# Nanobody designs against a bacterial DUF1285 domain-containing protein

Target, a bacterial DUF1285 domain-containing protein: MKDMIPPCHIRIDKEGNWYYKGAQIIRRDIYLYFNKHLVKEFDGRYLLHINNEKCYLDVEDTPFVVKKVDFQDVFKIVLNDESEETLRLDTLWIGRDNVLYCKVKNKRFDARFNRPSYYELTKYVAHDEARGKYFIPVDGIRYYLEQRDDNLVKSQNSFSLDGRGRG

Starting nanobody, numbered sequentially: QVQLVESGGGLVQPGGSLRLSCAASGFTLSGFMMTWVRQAPGKGPEWIATIIGTDGQFYADSTKGRFTISRDNAKNTLYLQMTSLKPEDTALYYCARGSLLVIEGPDFDYRGPGTQVTVSS

A model of the two together, with the target as the first chain:
């Protein structure tokens, strides 16, 4: 075995909560410090790189989670680290179990949408009848939701059209 | 073998200052997260400060603004600079390796025997 990188004993769950040896890290200043030293390796593992030392994390799904979505001129998202950024609509995709994902932090990391943020974004989803695909229209551009996992449940029933009214 | 030995404690008047030292042997300080903890008689351990890397310093609310954690990697020594000391700061102060801010329970790799700080009015 030539892998010399030890574990950090840190886990990030699918809700975006950080744990050390099973205890949740609740101090914002501390998990933000860890966040800024996060590195995604070519093989898909996540590492903390601090002072020339490396250790790998146990990331259940994604290290970032979209907690809130707001639309004014553009879509703004709030992440589990409480930061805000503009949603890059061209990075949206649908993964396993109809979970919505995007790229964050200048496309460096994946983020999953939690259920409230997913629901909020789907209020802006439209259906392209000709292509049988869903998209988000912004400024005359159609941003299609691409699927990346063939294990998805039926996604059409997951996109609520009820709230979209003719207004 | 890993050892941590604290020094610099003593008797000081309220408003005074002390600098605690924690000499490490058997490992290189810079490769670890290092923590100061205190324990007053009849009370549980209280986390004081943690240093991570060169720029990660974190403090308990009770001592923020009065205490400063630092380390000198060339001397392999951790420091706690204490100012504006109060009688309630009276405690046994010790350093610990490997703590990530959970001080309830015994989740330190290694810790020293501690150094007594007494603030008498």

All structures and changes in binding here are computed, not measured.

## 1. D55I + Y59Q + D107V

With D55I + Y59Q + D107V, the binder is predicted to bind far less avidly than the starting design. Originally, binder Asp55 hydrogen-bonds to target Tyr33, binder Tyr59 makes a backbone hydrogen bond to target Arg27, and binder Asp107 forms a salt bridge with target Lys21. The variant has no reliable pose. Hydrophobic side chains cannot reproduce the aspartates' polar interactions, which may contribute. The start remains the working design.

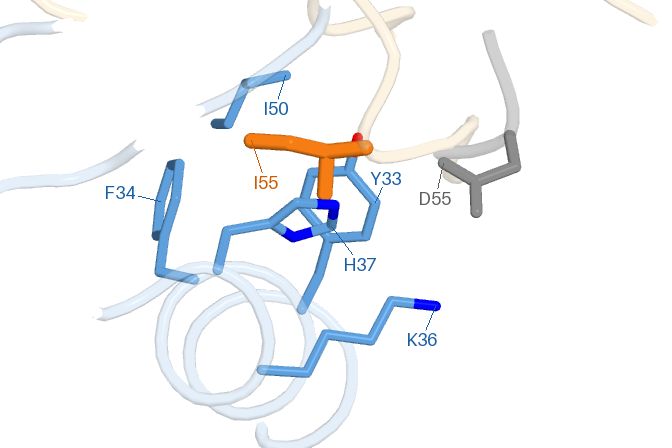
D55I laid onto the earlier pose, with the old side chain gray, the new one orange, and target residues including Tyr33, Lys36 and His37 blue. Dashes in these pictures mark polar contacts in a single prediction; the text goes by what most predictions agree on, which may be fewer bonds.

## 2. S30N

Predicted affinity for the S30N variant goes up. In CDR1, Ser30 makes a backbone hydrogen bond to target Asn51, whereas Asn30 only grazes target Glu53. Elsewhere, binder Asp107 gains packing against target Lys21. The local contacts do not explain the gain, so it may be indirect. S30N enters the working design.

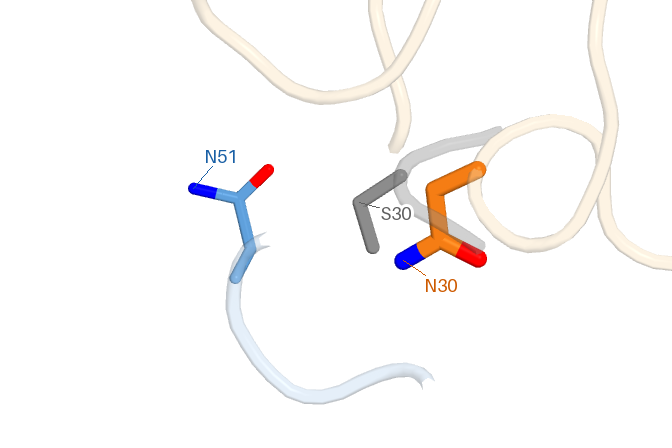
S30N beside target Asn51.

## 3. L100I + V102G + E104D

annotation // L100I + V102G + E104D // probably a neutral change in predicted binding.

In CDR3, Leu100 rests against target Tyr20, Ile25, Ile30 and Phe34, while Ile100 only brushes Ile30. Binder Val102 lies against target Arg27 and Ile30, but its glycine replacement has no lasting contact, nor does either residue at binder position 104. Packing on target Gln24 and Lys21 also disappears. Why these losses cost so little is unclear. The working design is unchanged.

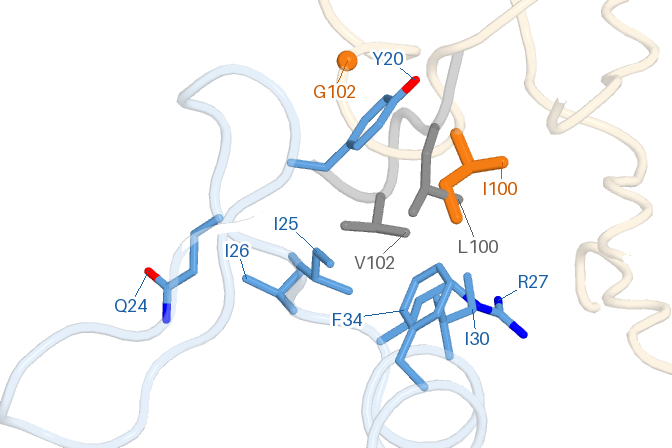
L100I + V102G with target Tyr20, Ile25, Arg27, Ile30 and Phe34.

## 4. G53R + F58Y + S99T

In silico, affinity for G53R + F58Y + S99T falls far below that of the working design. Beforehand, CDR2 Gly53 skims target Tyr33, Ile50 and Asn51, CDR2 Phe58 packs against target Asp29, Ile30 and Tyr33, and CDR3 Ser99 grazes target Tyr20. Each substitution adds bulk, so crowding is plausible, but the variant cannot be placed reliably enough to tell. It is dropped.

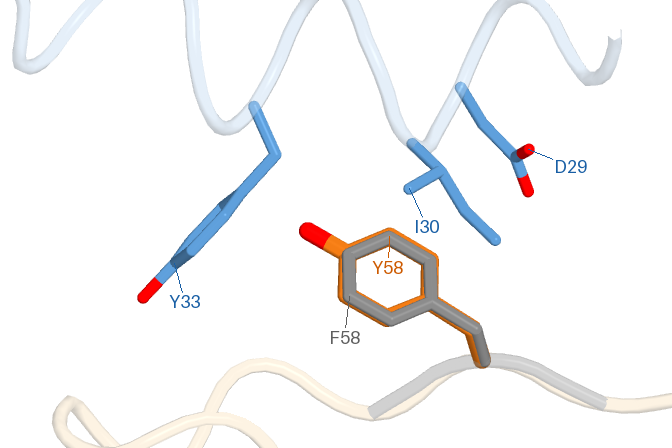
F58Y laid onto the earlier pose, with target Asp29, Ile30 and Tyr33.

## 5. M33V + G98V + I103S

With M33V + G98V + I103S, the binder is expected to bind much less avidly. In the working design, CDR1 Met33 sits against target Tyr20 and Phe34, CDR3 Gly98 makes a backbone hydrogen bond to target Tyr20, and CDR3 Ile103 covers target Ala23 and Gln24. No trustworthy complex emerges, and the effects cannot be separated. None of the substitutions is kept.

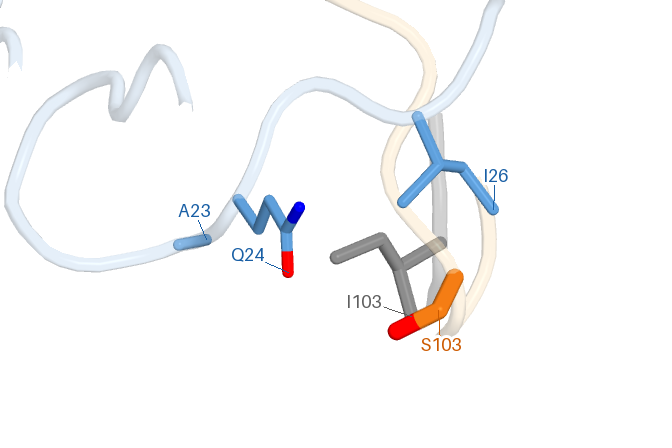
I103S near target Ala23, Gln24 and Ile26.

## 6. G56V + I103V

Predicted affinity for the G56V + I103V variant drops sharply. CDR2 Gly56 lightly touches target Tyr33, and valine there could restrict the loop's backbone. At binder position 103, valine shortens the side chain that meets target Ala23 and Gln24. Without a dependable pose, either could matter, and the working design stands.

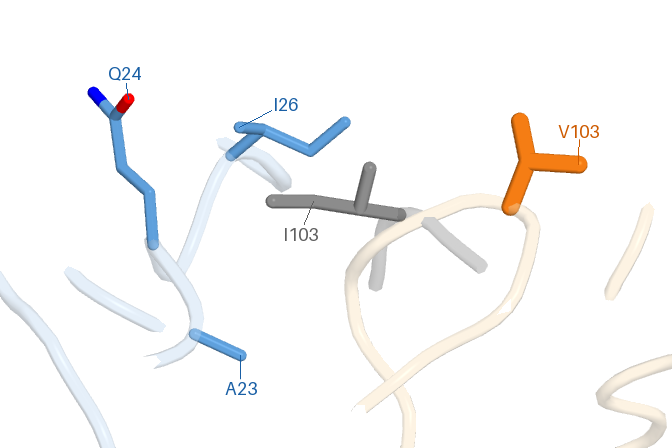
I103V near target Ala23, Gln24 and Ile26.

## 7. G98E

annotation // G98E // predicted to be a far worse binder.

This isolates binder Gly98, whose backbone hydrogen-bonds to target Tyr20. The variant's placement is uncertain, but a reasonable inference is that the site has little room for a side chain, or needs a backbone shape that favors glycine. Gly98 stays.

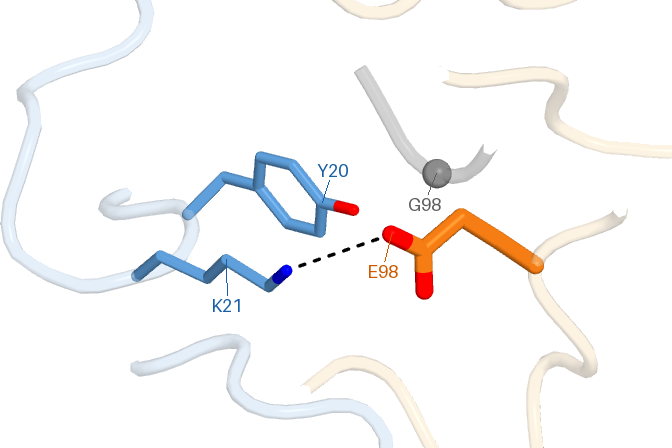
G98E with target Tyr20 and Lys21.

## 8. I52M + G56R + G98L

In silico, affinity for I52M + G56R + G98L declines steeply from the working design. CDR2 Ile52 packs against target Tyr33 and Phe34 and makes a backbone hydrogen bond to that tyrosine. The variant swaps it for a more flexible chain and replaces the glycines facing target Tyr33 and Tyr20. It finds no convincing pose and is discarded. This agrees with design 7 without singling out a cause.

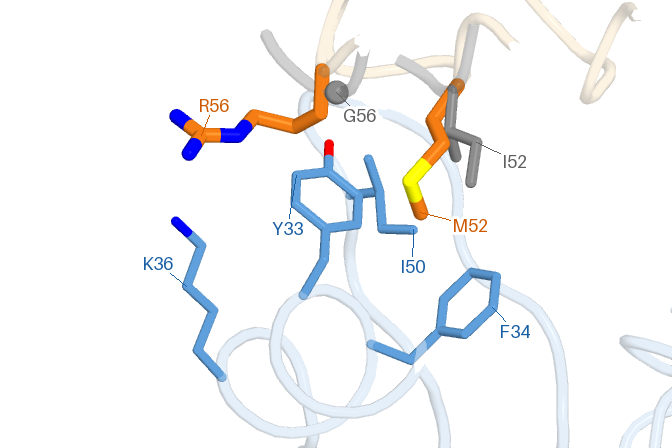
I52M + G56R laid onto the earlier pose, with target Tyr33, Phe34, Lys36 and Ile50.

## 9. I52T + Y59H + G98L

With I52T + Y59H + G98L, the modelled binder holds the target far less avidly. Threonine at binder position 52 offers less hydrophobic surface to target Tyr33 and Phe34. Binder His59 could in principle keep the backbone bond to target Arg27, but the new contacts are unresolved. Losing binder Gly98 again confounds the reading, and nothing carries forward.

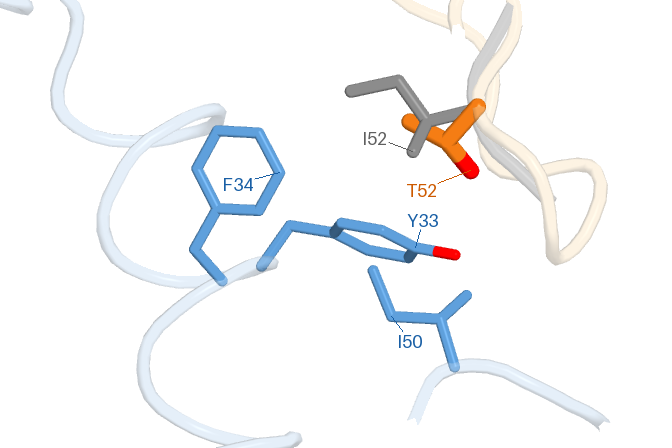
I52T laid onto the earlier pose, with target Tyr33, Phe34 and Ile50.

## 10. F58V + Y59F

Predicted affinity for the F58V + Y59F variant goes far down. The ring of binder Phe58 lies on the target helix bearing Asp29, Ile30 and Tyr33, a surface valine may be too small to cover. Binder Tyr59 also loses its hydroxyl, and no reliable pose distinguishes the effects. Both original residues stay.

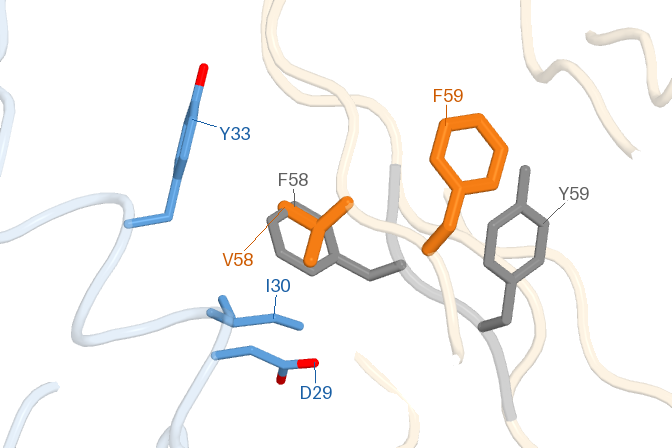
F58V + Y59F with target Asp29, Ile30 and Tyr33.

## 11. F58E

annotation // F58E // expected to be a much worse binder.

Here binder Phe58 changes alone. Glutamate removes the ring from target Ile30 and Tyr33 and would bring a negative charge near target Asp29. Lost packing, perhaps worsened by repulsion, is the likely reason, though the variant's pose is undetermined. Phe58 is retained.

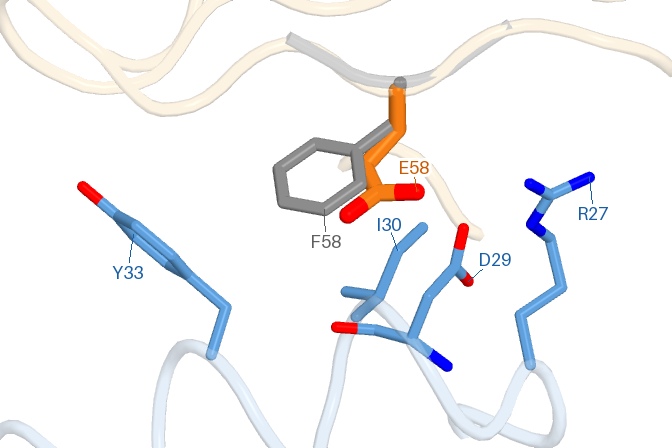
F58E laid onto the earlier pose, with target Arg27, Asp29, Ile30 and Tyr33.

## 12. M33A + V102A + I103V

In silico, affinity for M33A + V102A + I103V is on par with the working design. The pose shifts. Binder Ala33 loses methionine's packing on target Tyr20 and Phe34, binder Ala102 leaves target Arg27 and Ile30 to graze Tyr20, and binder Val103 moves onto target Ile30. Binder Asp107 stops packing against target Lys21.

New contacts may compensate: binder Asn30 makes a backbone hydrogen bond to target Asn51, and binder Ile52 and Leu100 reach target Ile50. The working design is unchanged.

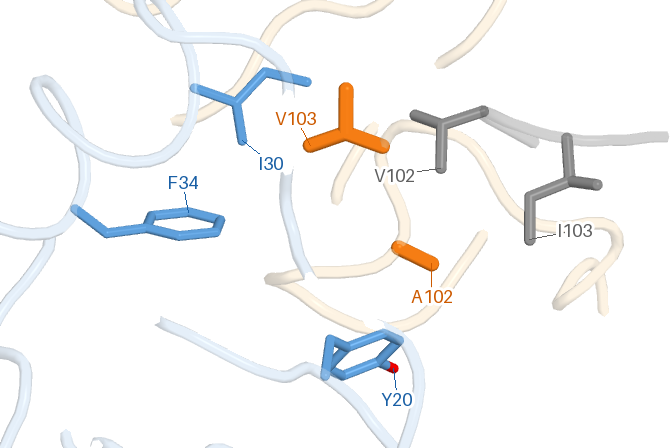
I103V + V102A, with the old binder laid onto the new pose beside target Tyr20, Ile30 and Phe34.

## 13. N30Q + I52P + G56F

With N30Q + I52P + G56F, the binder is predicted to bind far less avidly. Proline lacks an amide hydrogen and could disrupt the backbone bond between binder position 52 and target Tyr33. The other substitutions enlarge binder residues that only skim target Glu53 and Tyr33. No credible pose settles the cause, and the design is dropped.

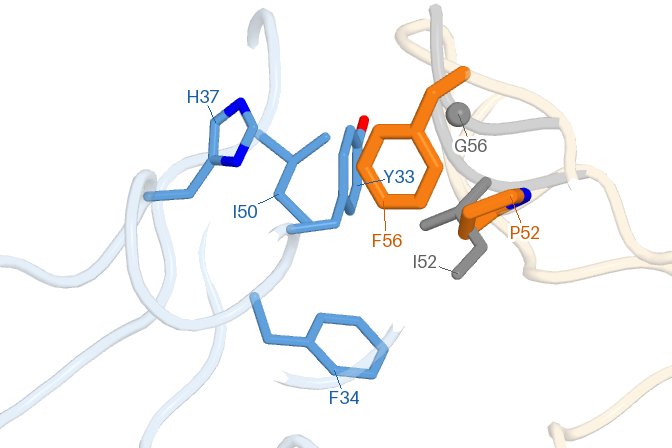
I52P + G56F laid onto the earlier pose, with target Tyr33, Phe34, His37 and Ile50.

## 14. F58I + V102H

Predicted affinity for the F58I + V102H variant falls steeply. Binder position 58 stays hydrophobic but loses its ring, while binder His102 would need more room against target Arg27 and Ile30. The complex is too uncertain to read. The result fits earlier losses at position 58, though histidine may contribute. Neither is kept.

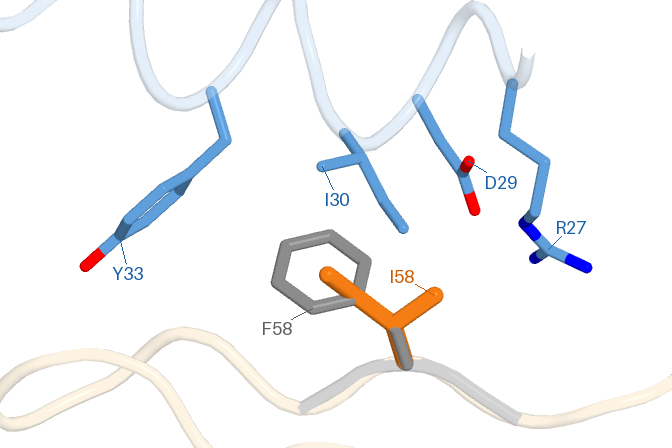
F58I laid onto the earlier pose, with target Arg27, Asp29, Ile30 and Tyr33.

## 15. G98A + V102A

annotation // G98A + V102A // computed to be a far worse binder.

The variant has no dependable pose. V102A is tolerated in design 12, whereas every design replacing binder Gly98 fares badly. Even a methyl group may disturb the backbone's approach to target Tyr20, although G98A is not tested alone. The working design stands.

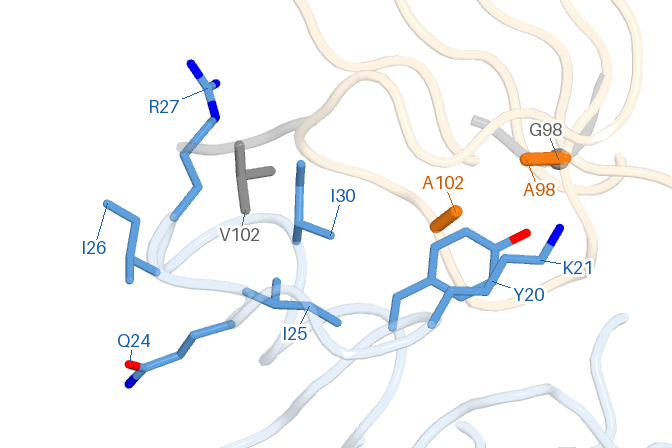
V102A + G98A laid onto the earlier pose, with target residues including Tyr20, Lys21, Arg27 and Ile30.

## 16. G31N + L101G + V102G

In silico, affinity for G31N + L101G + V102G improves over the working design. In CDR1, Asn31 packs against target Glu53, which Gly31 only brushed. Binder position 101 has no stable contact before or after, and binder Gly102 trades valine's packing on target Arg27 and Ile30 for a light touch on Ile26. Binder Asp107 exchanges packing on target Lys21 for a backbone hydrogen bond, and binder Ile103 leaves target Gln24.

The added CDR1 contact or a more pliable CDR3 could explain the gain. All three substitutions enter the working design.

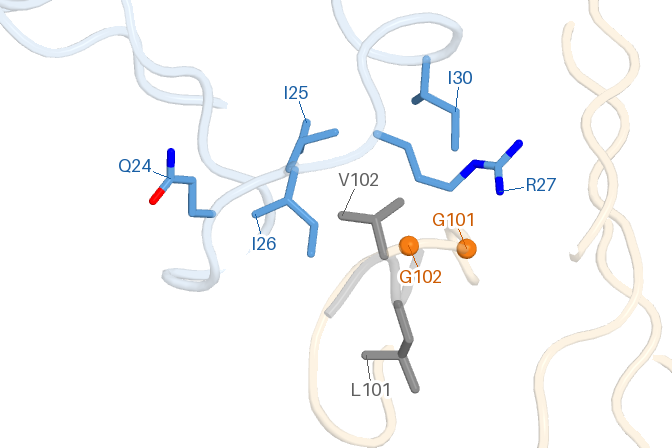
V102G + L101G with target Gln24, Ile25, Ile26, Arg27 and Ile30.

## 17. F32H + L100I

With F32H + L100I, the binder is expected to bind more avidly than the working design. Neither residue at CDR1 position 32 steadily contacts the target. Binder Ile100 keeps leucine's packing on target Tyr20, Ile25 and Phe34 but loses Ile30, while binder Ile52 gains target Ile50. The loops may settle differently, but neither substitution can be credited alone. Both are kept.

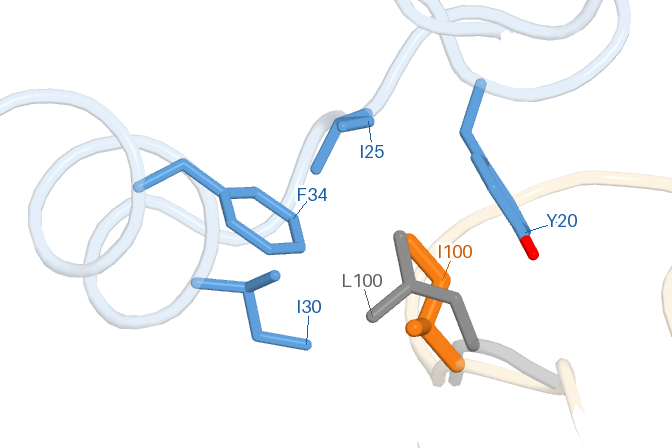
L100I with target Tyr20, Ile25, Ile30 and Phe34.

## Final design and what the target favors

The best design carries S30N + G31N + F32H + L100I + L101G + V102G. Its predicted binding is far better than the start's, with moderate confidence in the modelled interface.

Final sequence: QVQLVESGGGLVQPGGSLRLSCAASGFTLNNHMMTWVRQAPGKGPEWIATIIGTDGQFYADSTKGRFTISRDNAKNTLYLQMTSLKPEDTALYYCARGSIGGIEGPDFDYRGPGTQVTVSS

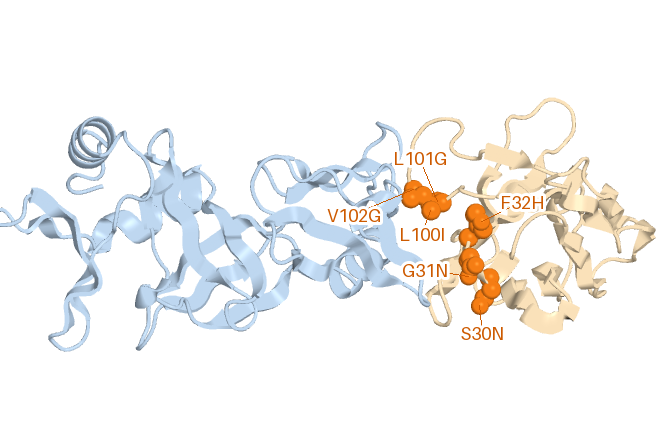
The final complex, with the target pale blue, the binder pale orange, and side chains that differ from the start as orange spheres.

The predictions favor hydrophobic cover over the target helix carrying Ile30, Tyr33 and Phe34, extending to nearby Tyr20, Ile25 and Ile50. Binder Phe58, Ile52, Met33 and Ile100 supply it. Position 58 appears to need phenylalanine, although only glutamate is tested alone. Position 52 is safest as isoleucine, on evidence from combined substitutions. Position 100 accepts leucine or isoleucine, and alanine at 33 is tolerated in a shifted pose.

In CDR3, the predictions favor glycine at 98, whose backbone bonds to target Tyr20. Small residues suit binder position 102, where glycine in the final model makes a backbone-to-backbone hydrogen bond with target Ile26. Beside it, binder Ile103 covers target Ala23 and Ile25.

Around this core, the model favors polar partners: binder Asn31 hydrogen-bonds to target Glu53, binder Asp55 to target Tyr33, and binder Asp107 makes a backbone bond with target Lys21. Target Arg27 is held by packing from framework Trp47 and a backbone bond with binder Tyr59.

The predictions argue against a side chain at binder position 98 and against negative charge or loss of the ring at 58. Bulk at binder position 56 also looks risky, though it is only seen alongside other substitutions.